Antibody substitutions against a lipoyl-binding domain

A phenylalanine in a target loop sits against both chains of the starting antibody Fv. It belongs to a lipoyl-binding domain-containing protein from the Bacteroidota/Chlorobiota group. Every structure and every effect on binding here is a computed estimate, not a measurement.

Target sequence: MLEKDKTLRNFTIGGIYYKTSLTNKFKNREPYEEPNTNLVKAFIPGTIVEIKVKHGQKVLEGEPLLLLEAMKMRNIIIAPKDARIKKLWVKVNDLVSRNQLLIELY

Starting binder: VH: QVQLVQSGAEVKKPGSSVKVSCKASGYTGRAYSISWVRQAPGQGLEYLGYILIGADFANYNDKFKGRVTITADKSTSTAYMELSSLRSEDTAVYYCARGRYYYFPDPADVWGQGTMVTVSS VL: DVVMTQSPLSLPVTLGQPASISCRSSQSDDLSDLISFLYWFQQRPGQSPRRLIYKTSNRDSGVPDRFSGSGSGTDFTLKISRVEAEDVGVYYCMQSLLGPATFGQGTKLEIK

In silico complex, binder last:
């Protein structure tokens, strides 16, 4: 049924970014959803070992935001776009879960 | 469209070092990664590490840590991989590959042409 | 390191027939979200690798629709619905979620 197609609903729902229609054409599989770039989330469980930004700070696309340590590797989390730091939801030494909100941008 | 152009083939003696360059042309954005992958003759792909352009951050496969150094020059859009203390088993084609960014690198969507490094006495 | 195990390692296929390549991850519990970090590459003879599939099931631009990817958990599959002569080469899966990126051993596809 067409109204069950997540692809169509993704184009009309606020807060959900829109991908190219090509990623939404694949039948019977979930489309790739681009993340809400104002919400920076952990892609893997781990420990926050360094936070490089402060509330209100202007950041440019690619600028380091924090380091997340998982499985003995330090992963750098970067700004996905030019933005400002709206809120830091985590502190150094916090243990975070996958998909946990780390930093909110505006 | 992005292209990666690597430096030419090199023949090296055991114990020496090699430095391979990888120049990105076309629009890559301000934030992208350059990964390095090698392939010994007749064998599979082996990951060496990457550098994150814009963040001055490099990460290495522990197997090569201590012998590999990955750097970049943002002004020329060029990444470098240097492998030291070369051995005959380091004979391989060395590839660079670009990763796109969201907030985590999306690896290896564009590959360089490869650089053959031959280590022989 | 996460080990990616491909099967088969050698895949002779009759022209026009389907092909299927399996890729299995050594880690199950830590990789429940591997769907977002699982990739497929094609390396034609004498060429650099080319990414075919990103994030398990998304075809890259210019990749024919006869290529498809699927999977979940630790088990992933690349399918070619109708093999063509230009598909000869070695196919690699790769994960980039945990630790250093790791590739499968490769699957050599040949026309028989």
């Amino acid at each position: 049924m067409l109204e069950k197609d997540k692809t169509l609903r993704n184009f009309t729902i606020g807060g959900i970014y829109y991908k190219t229609s090509l990623t939404n054409k694949f039948k019977n599989r979930e489309p790739y959803e681009e993340p809400n770039t104002n919400l920076v989330k952990a892609f893997i469980p781990g420990t926050i070992v360094e936070i490089k930004v402060k509330h209100g700070q202007k950041v440019l696309e690619g600028e380091p935001l924090l380091l997340l340590e998982a499985m003995k590797m330090r992963n750098i989390i970067i700004a996905p776009k030019d933005a400002r730091i709206k809120k830091l939801w985590v502190k150094v030494n916090d243990l975070v879960s996958r998909n946990q909100l780390l930093i909110e941008l505006y | 469209q992005v292209q990666l152009v690597q430096s030419g083939a090199e023949v090296k003696k055991p114990g020496s070092s090699v430095k391979v360059s990888c120049k990105a042309s076309g629009y890559t954005g301000r934030a992208y990664s350059i990964s390095w992958v090698r392939q010994a003759p007749g064998q599979g792909l082996e990951y060496l590490g990457y550098i994150l352009i814009g963040a001055d951050f490099a990460n290495y496969n522990d197997k090569f840590k201590g012998r590999v150094t990955i750097t970049a020059d943002k002004s020329t859009s060029t990444a470098y991989m240097e492998l030291s203390s070369l051995r005959s088993e380091d004979t391989a084609v060395y590839y660079c590959a670009r990763g796109r960014y969201y907030y985590f690198p999306d690896p290896a969507d564009v590959w360089g042409q490869g650089t053959m490094v031959t280590v022989s006495s | 390191d996460v080990v990616m195990t491909q099967s088969p390692l050698s895949l002779p296929v009759t022209l026009g027939q389907p092909a299927s390549i399996s890729c299995r991850s050594s880690q199950s519990d830590d990789l429940s979200d591997l769907i977002s970090f699982l990739y497929w590459f094609q390396q034609r003879p004498g060429q650099s690798p080319r990414r075919l599939i990103y994030k398990t099931s998304n075809r890259d631009s210019g990749v024919p629709d006869r290529f498809s990817g699927s999977g979940s958990g630790t088990d992933f599959t690349l399918k070619i619905s109708r093999v063509e002569a230009e598909d000869v080469g070695v196919y690699y899966c790769m994960q980039s979620l945990l630790g250093p990126a790791t590739f499968g051993q490769g699957t050599k596809l040949e026309i028989k």

Binder residues are marked HC (heavy chain) or LC (light chain), and numbering is sequential along each chain. Each mutant is made from, and compared with, the best design so far, called the parent sequence.

LC R59, in CDR-L2, rests against target F26. Is binding weaker or stronger with LC R59K?

Prediction: Neither. The lysine finds no steady partner and the pose shifts. HC Y102 leaves target P80, while HC Y101 and HC Y103 reach target I76 and V40, perhaps offsetting the losses.

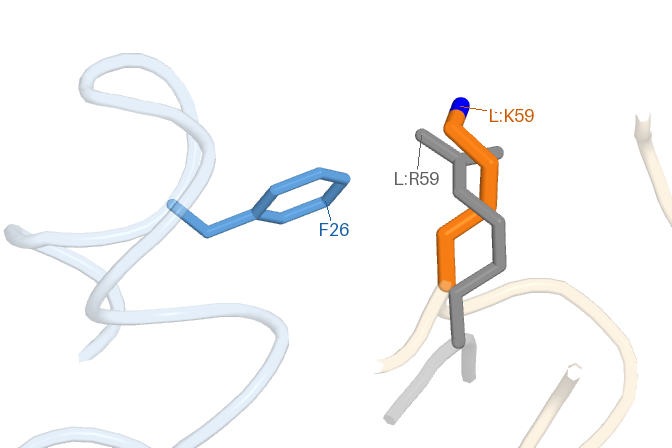
LC R59K near target F26, with the old side chain gray, the new one orange and the target blue. Dashes in these pictures mark polar contacts in a single prediction; the text counts only contacts that most of the models share.

HC D106, in CDR-H3, has no steady target contact. What happens to binding if we go with HC D106S?

Prediction: It is roughly unchanged. Serine is just as unengaged. Elsewhere, HC L52 settles against target I76 and LC S32 loses its hydrogen bond to target R98.

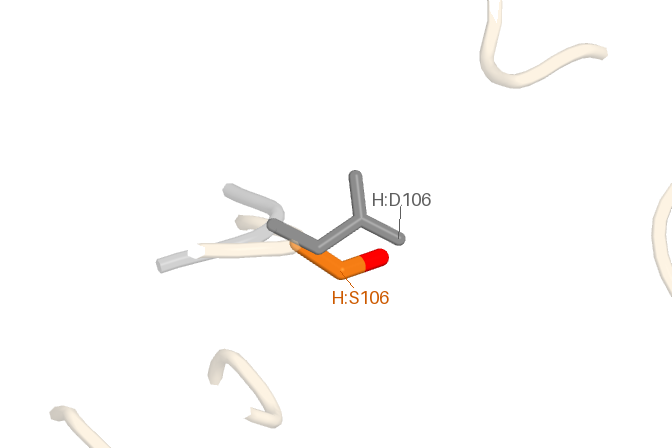
HC D106S, with no target residue close enough to draw.

LC N58, in CDR-L2, hydrogen-bonds to target R29. Does LC N58L weaken or strengthen the association?

Prediction: It does neither. Leucine lies against target Y18 instead, and HC F104 reaches target F11. This nonpolar packing may compensate for lost contact with target P80 and lost polar bonds to target R98.

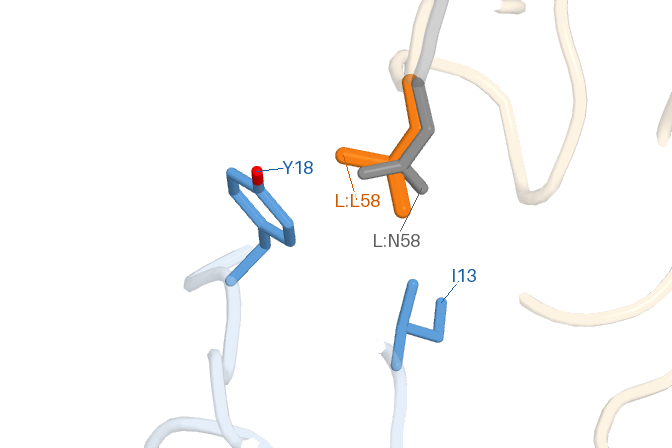
LC N58L near target I13 and Y18, with the old binder laid onto the new pose.

HC R30, in CDR-H1, forms a salt bridge with target D82. Weaker or stronger: the binder with HC R30E?

Prediction: Much weaker, and no reliable pose emerges. Reversing the charge probably replaces attraction with repulsion from target D82 and nearby E61.

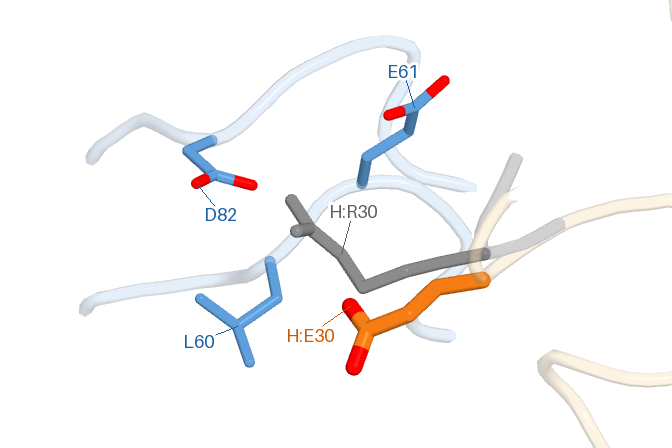
HC R30E laid onto the parent's pose, near target L60, E61 and D82.

HC Y102, in CDR-H3, lies against target P35, T37 and P80. What does HC Y102N do to binding?

Prediction: Nothing much. Asparagine keeps none of those contacts, and LC S32 lets go of target R98. The contacts do not explain why this is tolerated.

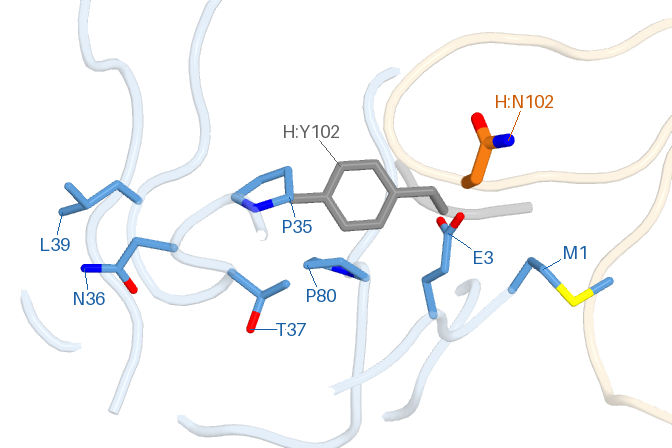
HC Y102N with target residues including P35, T37 and P80.

LC D30, in CDR-L1, only grazes target M71. Does LC D30S loosen or tighten the association?

Prediction: It does neither. Serine has no lasting contact, and HC A55 slips off target P64 as the pose moves. The aspartate presumably contributes little.

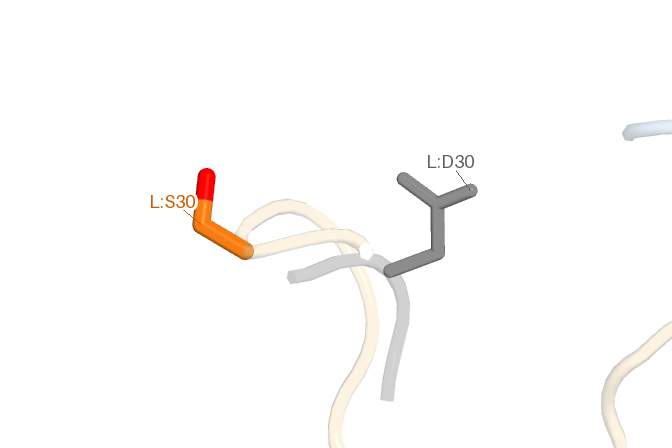
LC D30S, with the old binder laid onto the new pose and no target residue close enough to draw.

LC S57, in CDR-L2, brushes target R29. Is binding weaker or stronger with LC S57W?

Prediction: Neither. Tryptophan finds no firm contact, and LC S32 again loses its bond to target R98. A large ring probably adds little without a surface to settle on.

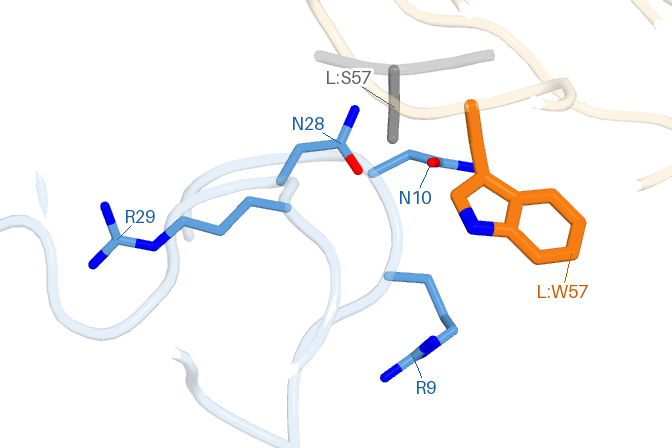
LC S57W near target R9, N10, N28 and R29.

HC L52, in CDR-H2, makes only glancing contact with target I76 and I78. What happens to binding with HC L52V?

Prediction: It improves, and this mutant becomes the parent sequence. Both the valine and HC Y101 now pack against target I76. The shorter, beta-branched side chain may let the binder sit more snugly on this hydrophobic strand.

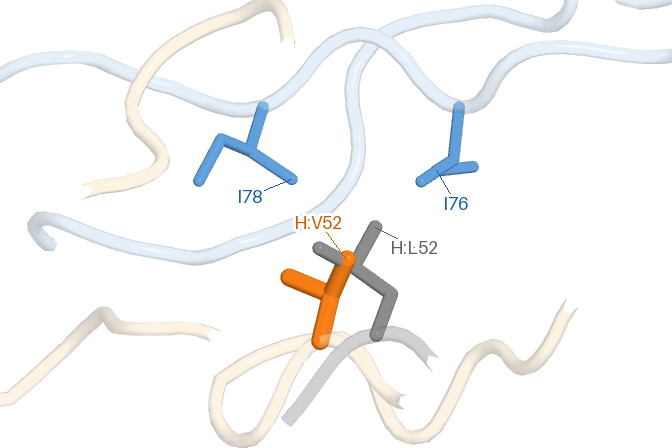
HC L52V beside target I76 and I78.

LC S61, in CDR-L2, has no regular partner on the target. Does LC S61W weaken or strengthen the association?

Prediction: It does neither. The pose shifts, but tryptophan gains no partner either, suggesting that this position lies outside the working interface.

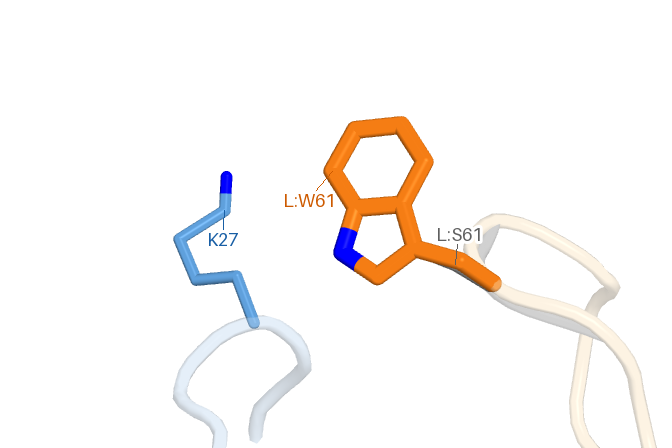
LC S61W near target K27, with the old binder laid onto the new pose.

HC D106 still makes no steady contact in the parent sequence. Weaker or stronger: the binder with HC D106N?

Prediction: Neither. Asparagine does not engage the target. Since serine is also tolerated, the negative charge here seems dispensable.

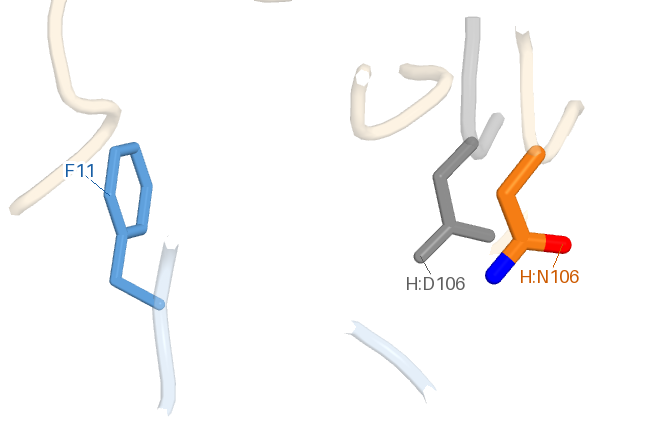
HC D106N near target F11.

HC A55, in CDR-H2, sits against target P64. What happens to binding if we choose HC A55D?

Prediction: It gets much weaker, with no dependable pose. Aspartate probably forces a larger, charged group into a tight, largely nonpolar spot, where neighbouring target E63 could also repel it.

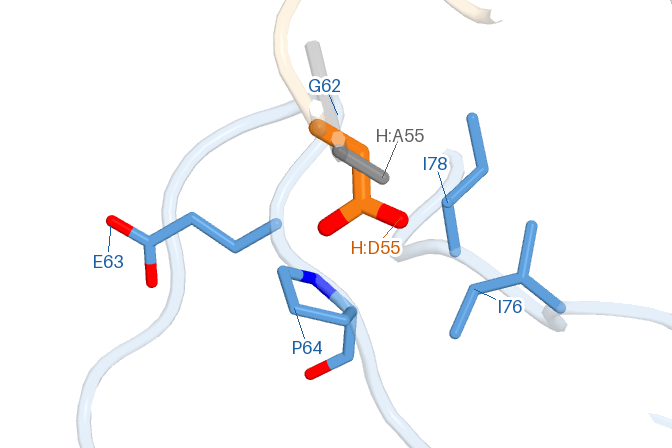
HC A55D laid onto the parent's pose, near target G62, E63, P64, I76 and I78.

HC F57, in CDR-H2, covers target L67 and I76. Does HC F57V weaken or strengthen the association?

Prediction: It weakens it. Valine keeps target I76 but loses L67, probably being too short to span both. HC Y50 gains target M73, but HC Y101 loses a hydrogen bond to the target I76 backbone, HC F104 leaves target F43, and LC D33 stops packing against target R98.

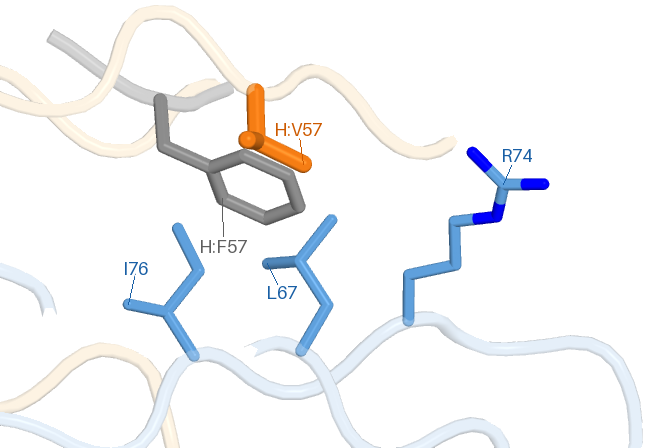
HC F57V beside target L67, R74 and I76.

HC R100, in CDR-H3, has no persistent contact with the target. Is binding weaker or stronger with HC R100G?

Prediction: Much weaker, and the binder cannot be placed with confidence. Direct contacts do not explain this. Glycine may make the loop too flexible, or the arginine may support its shape.

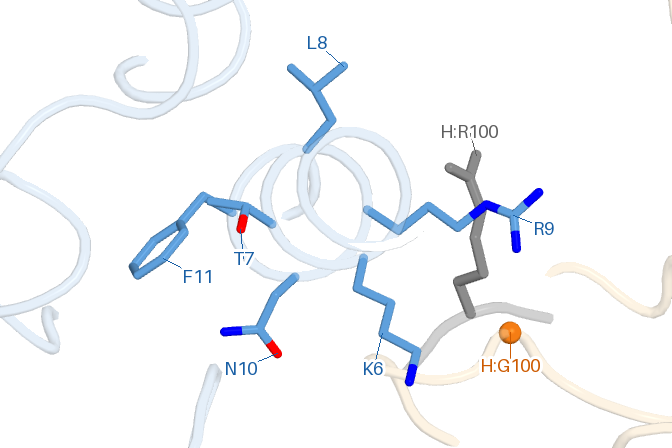
HC R100G near target residues K6 through F11.

HC G54, in CDR-H2, just skims target G62. What happens to binding with HC G54Q?

Prediction: It improves, and the substitution joins HC L52V in the parent sequence. Glutamine lies against target G62, and HC R30 gains a backbone hydrogen bond with target E61. The added side chain plausibly fills space left open between two glycines.

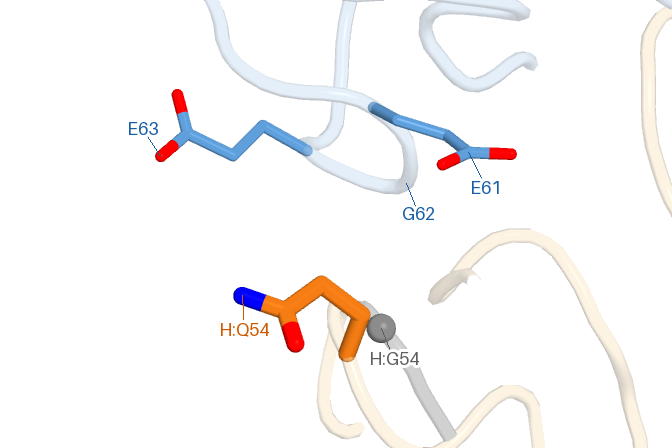
HC G54Q beside target E61, G62 and E63.

HC F104, in CDR-H3, leans on target F43. Does HC F104D weaken or strengthen the association?

Prediction: It strengthens it, and the substitution is kept. Aspartate still contacts target F43, while HC Y103 gains a hydrogen bond to the target T37 backbone and packing against target P80. The benefit may come from the loop reseating around a smaller residue rather than from the charge itself.

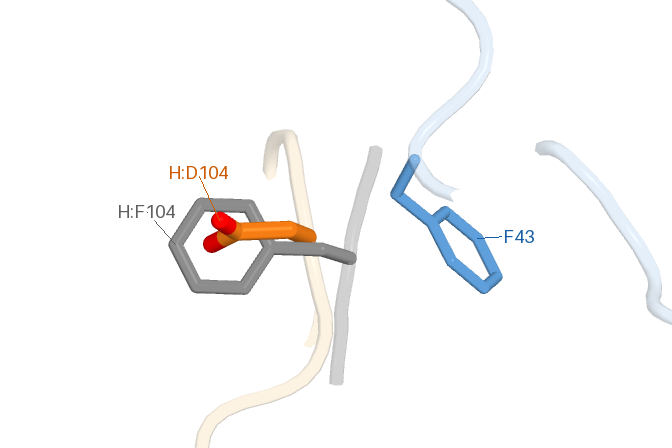
HC F104D beside target F43.

The best design overall is HC L52V+G54Q+F104D, which has a confidently modelled interface and is predicted to bind far better than the start.

Its sequence: VH: QVQLVQSGAEVKKPGSSVKVSCKASGYTGRAYSISWVRQAPGQGLEYLGYIVIQADFANYNDKFKGRVTITADKSTSTAYMELSSLRSEDTAVYYCARGRYYYDPDPADVWGQGTMVTVSS VL: DVVMTQSPLSLPVTLGQPASISCRSSQSDDLSDLISFLYWFQQRPGQSPRRLIYKTSNRDSGVPDRFSGSGSGTDFTLKISRVEAEDVGVYYCMQSLLGPATFGQGTKLEIK

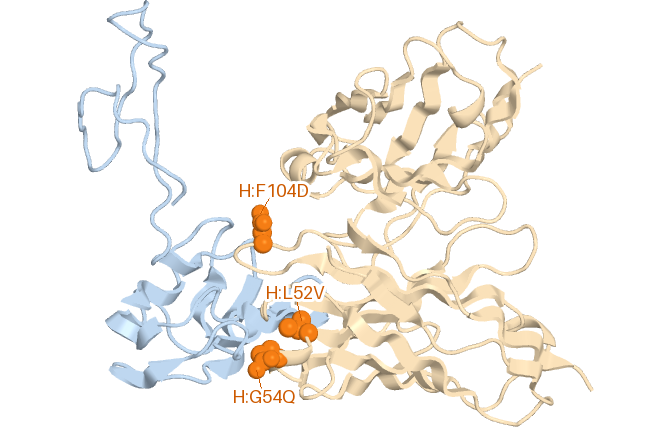
The whole final complex, with the target pale blue, the binder pale orange and the side chains of HC L52V+G54Q+F104D as orange spheres.

What does this target want from a binder? The predictions favor a close nonpolar fit between CDR-H2 and target L67, I76 and I78, with compact valine at HC 52 and a broad aromatic ring at HC 57. Beside these, they favor glutamine at HC 54 over target G62, small alanine at HC 55 against target P64, and positive arginine at HC 30, which bridges to target E61 and D82 in the final model.

In CDR-H3, HC Y101 and HC Y103 combine packing with hydrogen bonds to the target backbone, and aspartate is favored over phenylalanine at HC 104. The light chain adds a salt bridge from LC D33 to target R98 and places LC L97 and LC L98 on target I44 and M71, though none of these three is varied. The light-chain substitutions tried make little predicted difference.

The changes to avoid, according to the predictions, are an acidic residue at HC 30 or HC 55, a short side chain replacing the ring of HC F57, and glycine in place of HC R100.